Mutating a nanobody against an antibiotic biosynthesis monooxygenase

A phenylalanine on one of the target's strands is the landmark of this site, with a glutamine further along the chain and helices nearby. The target is an antibiotic biosynthesis monooxygenase from Pseudomonadota, possibly just one domain of it, and the binder is a nanobody. All structures and effects described here are computed, and none has been confirmed by experiment.

Target sequence: MYGVMGKMKAQPGKRADLVAILLDATADMPGCRSYIVAEDLNDADAIWITEVWDDEASHKASLTLPDVKAAITKARPLIAGFESQTITRVLGGTGL

Starting nanobody: QVQLQESGGGLVQPGGSLRLSCAASGRIPDGQNMSWFRQAPGKEREFVAVANRLYGLTFYADSVQGRFTVSRDDAKNTVYLQMNSLKPEDTAVYYCAITEVSGGRRDAKYWGQGTQVTVSS

Predicted starting complex, target first:
């Protein structure tokens, strides 16, 4: 399985709006096994995102979905940047 | 190992435009991005722009926001920097780099040799 994990920074005061966009857009993506959005408890602008996909092709295909493309456009002005981004080979886990 | 080759630098008038290219020879590691940096004489190398490969998002330094556009051609393994409304303070050697995290100079693994951009009347 193909894993993506990272820490995203929202623009100041925009974290809640950004989280809402991410959760709405990712509810039904073919080949997505898990998509978890979490707020950092120590940095009010930081969001952690953990993704698990069947394969890299499923992840790439998700970026062409109309709802995902619309969400990226809507989210972009709320994103300050990425602090970390890591690709993994997911071996399994509870809930997968 | 990836090698990076910048091109497209030159002398341009204030308000002019240039388009830089960076071609990668070899495979760019998964999760890594091609980024643009610059270094003016006597200054530290600074971040300019990045096109995030995973999500197609672009990020810019405040000093170039709205004037520069970064883009990718994955088929050619190439990243571009369209520089518009150039100012004398944009004069620098422009470097392409492979970075693991958007915007971080400390994350650069590989550097090109650079291309000179000079903005002067």
């Amino acid at each position: 399985m193909y894993g993506v994990m990272g820490k995203m920074k929202a623009q100041p005061g925009k974290r809640a709006d950004l989280v809402a966009i991410l959760l709405d857009a990712t509810a039904d993506m073919p080949g997505c096994r898990s998509y978890i959005v979490a707020e950092d408890l120590n940095d009010a602008d930081a969001i952690w995102i953990t993704e698990v996909w069947d394969d890299e092709a499923s992840h790439k295909a998700s970026l062409t979905l109309p709802d995902v493309k619309a969400a990226i456009t809507k989210a972009r002005p709320l994103i300050a940047g990425f602090e970390s981004q890591t690709i993994t080979r997911v071996l399994g886990g509870t809930g997968l | 190992q990836v090698q990076l080759q910048e091109s497209g630098g030159g002398l341009v008038q204030p308000g002019g435009s240039l388009r830089l290219s960076c071609a990668a020879s070899g495979r760019i590691p998964d999760g890594q991005n091609m980024s643009w940096f610059r270094q003016a004489p006597g200054k530290e190398r600074e971040f300019v722009a990045v096109a995030n490969r995973l999500y197609g998002l672009t990020f810019y330094a405040d000093s170039v926001q709205g004037r520069f556009t970064v883009s990718r051609d994955d088929a050619k393994n190439t990243v571009y920097l369209q520089m518009n409304s150039l100012k004398p303070e944009d004069t620098a050697v422009y470097y392409c780099a492979i970075t693991e995290v958007s915007g971080g100079r400390r994350d650069a693994k590989y550097w090109g040799q650079g291309t000179q951009v000079t903005v002067s009347s």

Numbering runs sequentially along each chain, with no antibody scheme. At the start, the nanobody's CDR2 supplies most contacts, lying against target F82, Q85 and R76, while V101 in CDR3 rests on target E83 and S84. Every mutation is in the nanobody, and each mutant is built on the running best and compared with it.

The first mutant, N52->M, replaces a CDR2 asparagine that hydrogen bonds to target Q85. Predicted affinity is essentially unchanged, so the starting design stays. The methionine lies against target F82, and nanobody S102 gains a hydrogen bond to the F82 backbone, which may offset the lost bond.

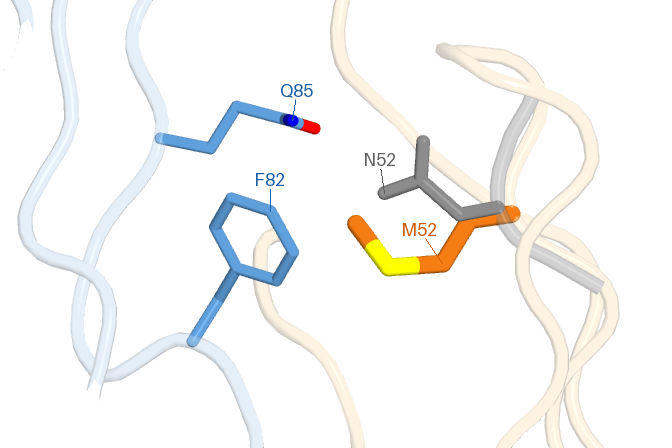
N52->M beside target F82 and Q85, with the old side chain gray, the new one orange and target residues blue. Dashes in these pictures mark polar contacts in a single prediction; the discussion ignores those that don't recur across predictions.

N33->L and R53->K change a CDR1 residue that grazes target Q85 and a CDR2 residue with no lasting contact. The predicted effect is negative. The mutant has no reliable placement on the target, and such sparse original contacts do not explain why.

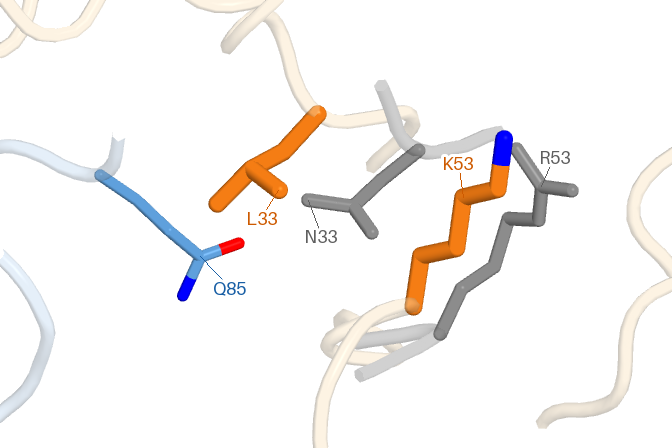
N33->L and R53->K, with target Q85.

Three CDR2 mutations come together in L54->Y, G56->A and L57->V. L54 sits against target V4, H59, Q85 and I87, G56 has no stable partner, and L57 touches target F82. The mutant is predicted to strengthen binding and becomes the running best.

Y54 retains the H59, Q85 and I87 contacts and adds a hydrogen bond from its backbone to H59. A56 brushes target I72, and V57 reaches target R76 as well as F82. Nanobody G31 gains a backbone hydrogen bond to target Q85, while Y55 loses its bond to target E51 and settles against Q85. The loop may fit more snugly, though this mutant cannot tell us which mutation is responsible.

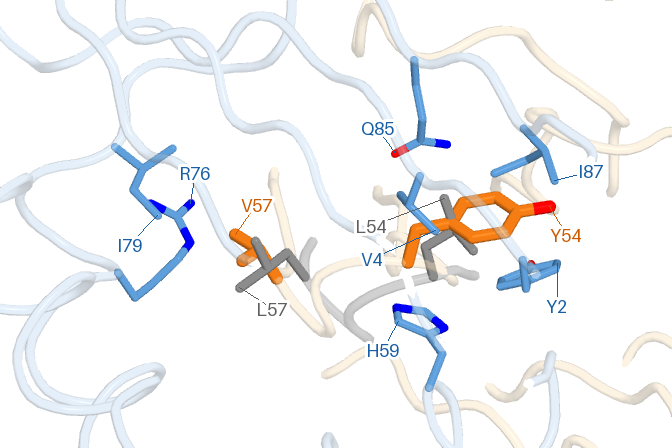
L54->Y and L57->V among target V4, H59, R76, Q85 and I87.

G31->A adds a methyl group to the glycine whose backbone now bonds to target Q85. Predicted affinity decreases. The alanine only skims Q85, and nanobody T58 and F59 both lose target R76, despite new contacts with F82 elsewhere. Glycine probably allows a close approach or a backbone shape that a side chain hinders.

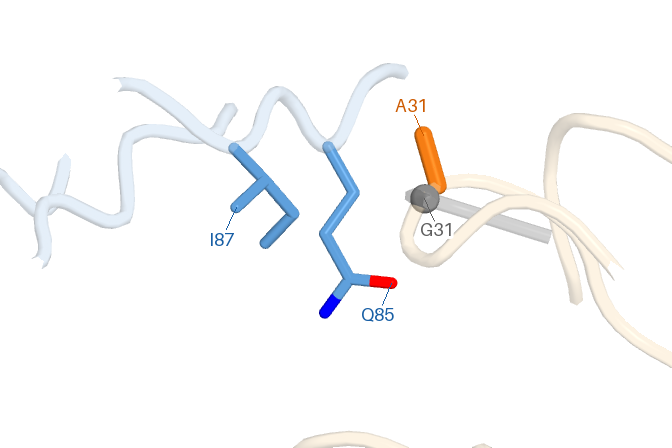
G31->A near target Q85 and I87.

Q32->E and N33->L alter two CDR1 residues, the first without a stable contact and the second just touching target Q85. The predicted effect is positive, and both are carried forward. Neither gains a partner, and Y54 even loses its packing against target H59, so the contacts leave the gain unexplained. N33->L has now appeared in mutants with opposite outcomes, a reason to be cautious about judging a mutation from one combination.

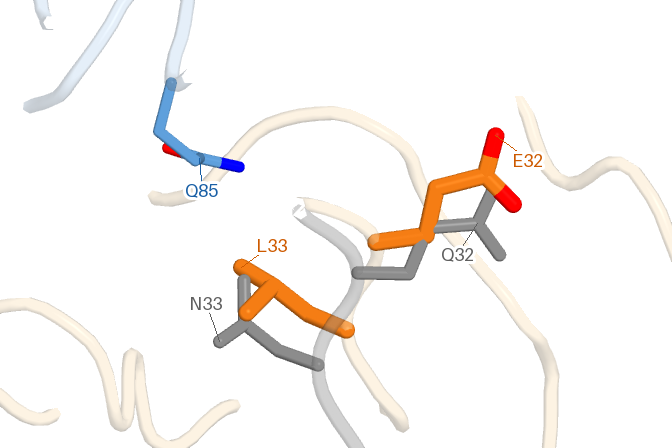
Q32->E and N33->L, with target Q85.

F59->L swaps out a CDR2 ring that spans target R76, G81 and F82. This is predicted to weaken binding. Leucine keeps only F82, and nanobody V57 and T58 also let go of R76, although contacts appear with target M8 and I79. The broad, flat ring seems to hold this end of the loop against the helix better than a smaller, branched side chain.

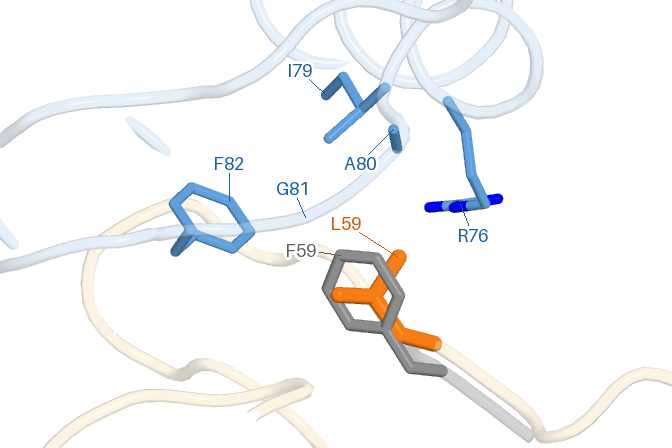
F59->L beside target R76, I79, A80, G81 and F82.

Next come Y54->R and V57->I. Y54 touches target I87 and bonds to H59 through its backbone, while V57 leans on target R76. Predicted affinity decreases sharply, and no dependable complex emerges. A flexible, charged arginine may be a poor substitute for a ring beside I87, but the larger isoleucine could also contribute.

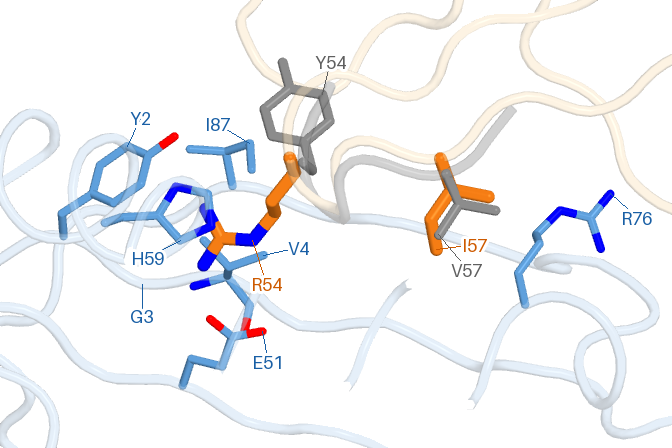
Y54->R and V57->I laid onto the earlier design's pose, near target V4, H59, R76 and I87.

Y55->V and T58->D change a tyrosine that now bonds to the backbone of target G6 and rests on F82, and a threonine whose backbone bonds to target R76. The predicted effect is strongly negative, with the nanobody's position left uncertain. Valine has neither the reach nor the hydroxyl of tyrosine. Aspartate might seem a natural partner for R76, but any benefit is invisible in this pairing.

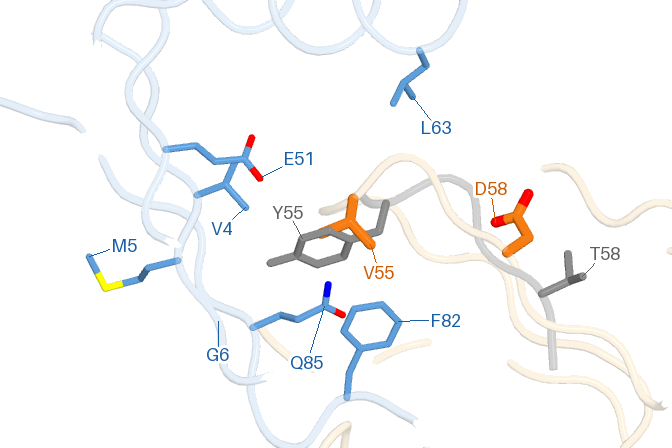
Y55->V and T58->D, with target G6, E51, L63, F82 and Q85.

The mutant Y55->E, A56->V and S102->M again removes the ring between target G6 and F82. A56 by now sits against target L63, and S102 in CDR3 has no regular partner. Binding is predicted to weaken greatly, and the complex is poorly defined. Losing the tyrosine is a plausible cause, though valine might also crowd L63.

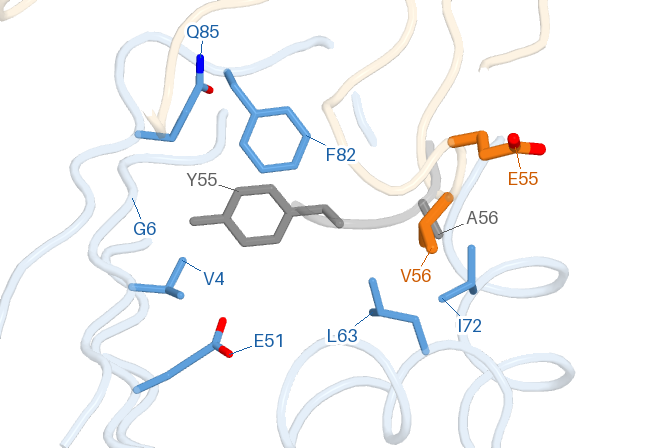
Y55->E and A56->V laid onto the earlier design's pose, near target G6, E51, L63 and F82.

Y54->G, on its own, strips away the side chain that touches target I87. Predicted affinity decreases steeply, and no convincing binding geometry remains. Glycine could in principle still make the backbone bond to target H59, so the loss probably reflects missing bulk or a floppier loop.

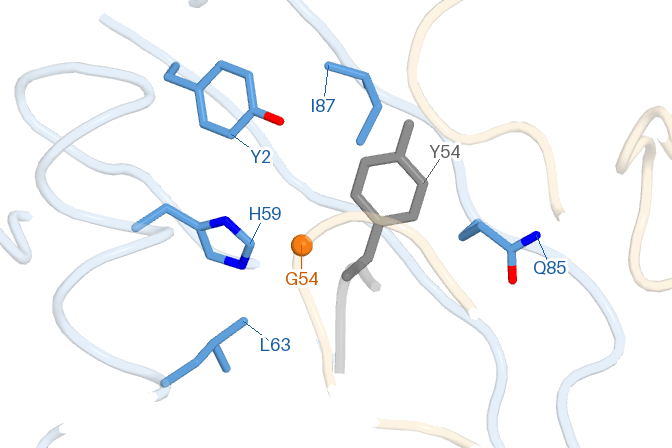
Y54->G laid onto the earlier design's pose, near target H59, Q85 and I87.

G31->V and S102->M pair a mutation at the glycine bonded to target Q85 with one at a serine lacking stable contacts. The mutant is predicted to weaken binding severely and cannot be placed reliably. This agrees with the alanine result in suggesting little tolerance at position 31, although the methionine's share is unknown.

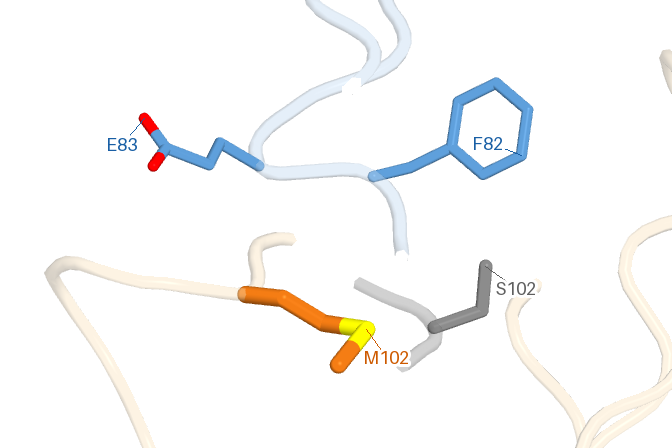
S102->M laid onto the earlier design's pose, beside target F82 and E83.

N52->S, V57->I and S102->T each differ from the original by about one carbon. N52 bonds to target Q85, V57 touches target R76, and S102 is free of lasting contacts. The predicted effect is large and negative, with no trustworthy arrangement of the two chains. Serine may be too short to reach Q85, or isoleucine too large beside R76.

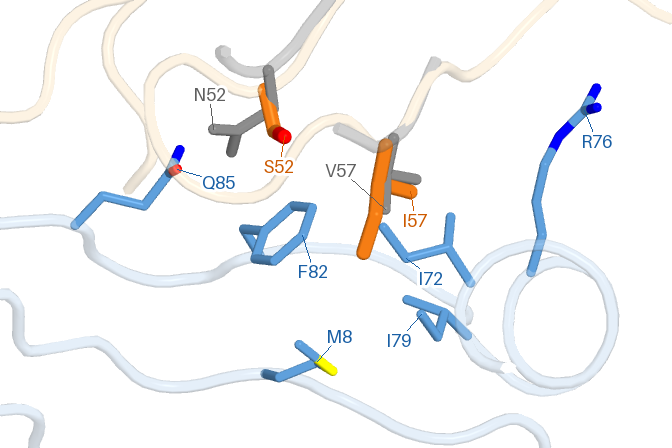
N52->S and V57->I among target I72, R76, I79, F82 and Q85.

R106->Y replaces a CDR3 arginine that has no steady hold on the target. Predicted affinity increases, making this the running best. The tyrosine makes no lasting contact either, but nanobody G104 gains a backbone-to-backbone hydrogen bond with target F82, and Y54 packs against target H59 again. The effect is probably indirect, perhaps through a CDR3 shape that lines up better with the target strand.

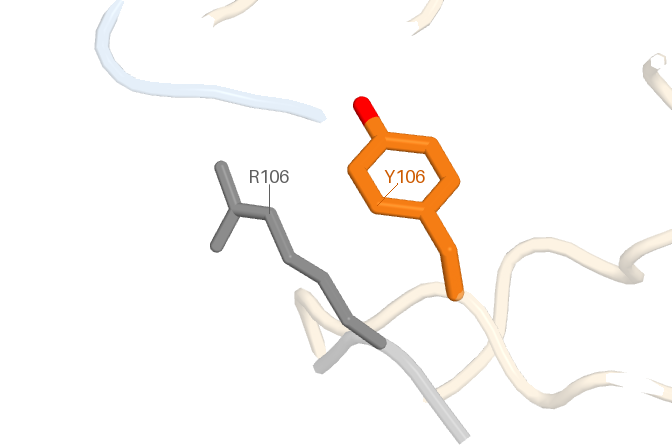
R106->Y, with no target residue close enough to be drawn.

N52->W, Y55->L and G103->K involve three hydrogen-bonding residues. N52 bonds to target Q85, Y55 bonds to target G6 while touching F82 and Q85, and G103 pairs its backbone with that of target E83. Binding is predicted to weaken markedly, and the model finds no secure placement. Leucine has no hydroxyl, and tryptophan and lysine add considerable bulk, so any of the three could be at fault.

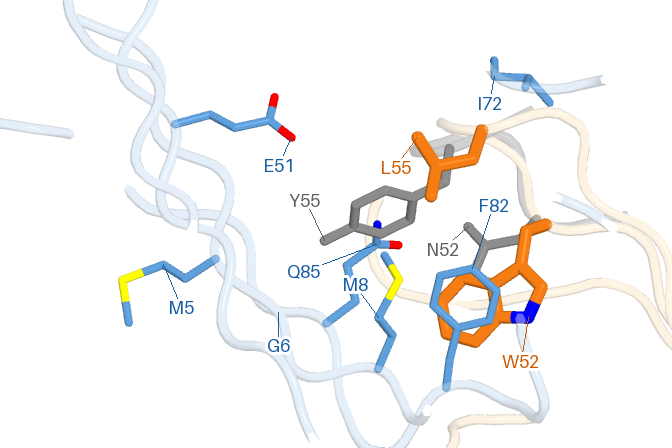
N52->W and Y55->L, with target G6, E51, F82 and Q85.

With N52->H and F59->Y, the mutations fall on the partner of target Q85 and on the ring covering target R76, I79, G81 and F82. Predicted affinity decreases by a wide margin, leaving the binding mode unresolved. The added hydroxyl may suit that largely nonpolar patch poorly, or histidine may not reproduce the asparagine's bond.

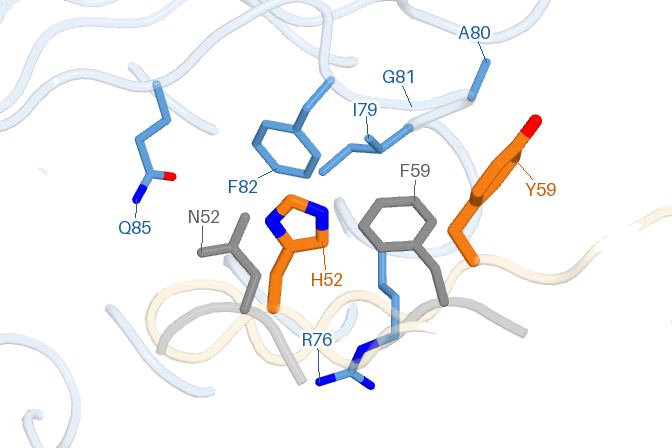
N52->H and F59->Y beside target R76, I79, G81, F82 and Q85.

Y55->E, A56->S and V57->L rewrite consecutive residues that meet, respectively, target G6, F82 and Q85, target L63, and target R76. The predicted effect is heavily negative, and no credible complex forms. The first two mutations make the loop more polar where it meets nonpolar side chains, which may account for the loss.

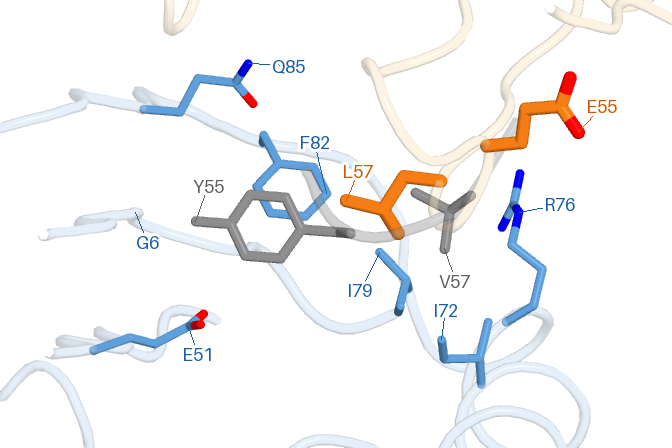
Y55->E and V57->L laid onto the earlier design's pose, near target G6, E51, R76, F82 and Q85.

Y55->E alone isolates the residue that bonds to target G6 and lies against F82 and Q85. It is predicted to weaken binding drastically. The glutamate finds no stable partner, nanobody V101 loses target Q85, and G104 loses its bond to target F82. Since every mutant lacking Y55 fares much worse, including those with uncharged valine or leucine, the ring and hydroxyl probably matter in their own right. Repulsion from target E51 could add to the cost of glutamate.

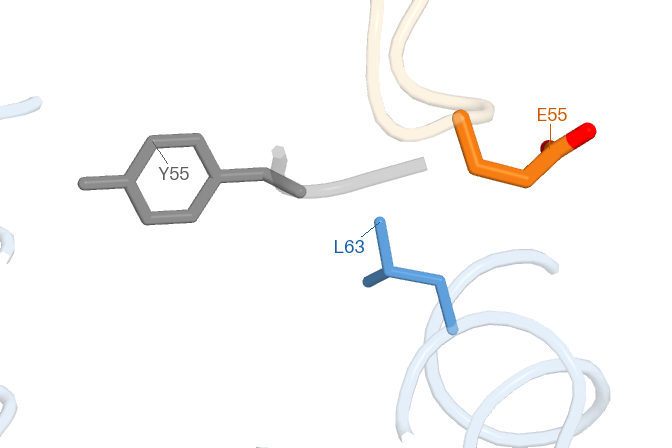
Y55->E with the old binder laid onto the new pose, and target L63 drawn.

Y54->L restores the starting residue in place of a tyrosine that packs against target H59 and I87 and bonds to H59 through its backbone. Predicted affinity decreases substantially. Leucine keeps the bond and I87 and picks up target V4 and Q85, but no longer packs against H59. The contacts alone hardly explain so large a drop. Together with the glycine and arginine mutants, it suggests that the aromatic shape fits best here.

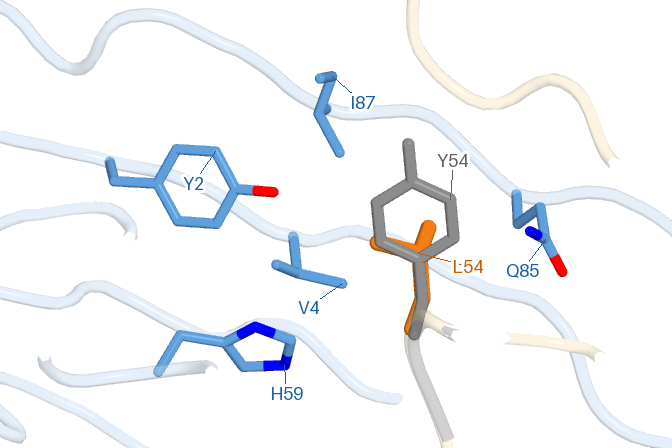
Y54->L among target Y2, V4, H59, Q85 and I87.

G31->N and N52->L replace two residues that hydrogen bond to target Q85. The predicted effect is decidedly negative. N31 touches target T86 and bonds to the I87 backbone, L52 moves against target F82, and nanobody V101 gains target E83. These contacts apparently cannot repay the loss of both Q85 bonds and of the bond between nanobody G104 and target F82.

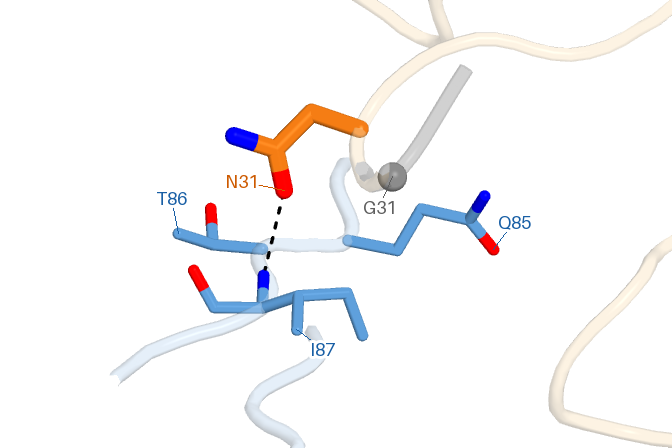
G31->N beside target Q85, T86 and I87.

The best design overall is the R106->Y mutant, which also carries Q32->E, N33->L, L54->Y, G56->A and L57->V. Its interface is modelled with confidence, and its predicted binding is far stronger than that of the starting nanobody.

Final nanobody: QVQLQESGGGLVQPGGSLRLSCAASGRIPDGELMSWFRQAPGKEREFVAVANRYYAVTFYADSVQGRFTVSRDDAKNTVYLQMNSLKPEDTAVYYCAITEVSGGRYDAKYWGQGTQVTVSS

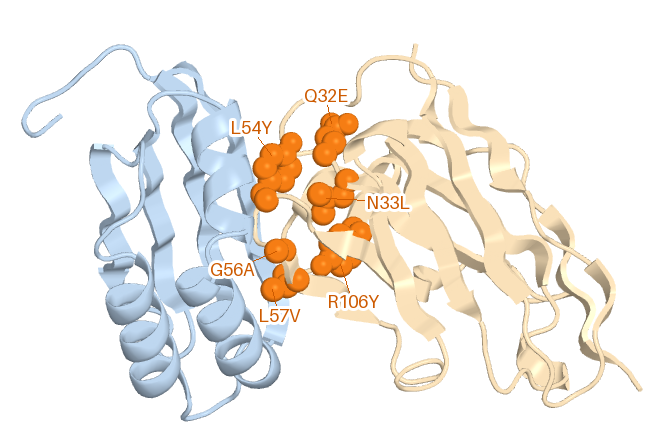
The final complex, with the target pale blue, the nanobody pale orange and side chains that differ from the start as orange spheres.

For this target, the predictions favor three aromatic residues in the nanobody's CDR2: Y54 against target H59 and I87, Y55 against F82 and Q85 with a bond to the G6 backbone, and F59 across R76, I79, G81 and F82. Between them, compact A56 and V57 meet target L63 and R76, and the T58 backbone bonds to R76, though none of these three is tested alone.

Around target Q85, the predictions favor glycine at nanobody position 31 and support keeping asparagine at 52, where methionine is tolerated in the starting design. In CDR3, V101 rests on the target strand, and G103 and G104 pair their backbones with target E83 and F82, apparently helped from a distance by Y106. The changes to avoid are replacing the CDR2 rings with smaller or charged side chains, adding a side chain at 31, and giving up the hydrogen bonds to Q85 and the strand backbone merely to gain contacts elsewhere.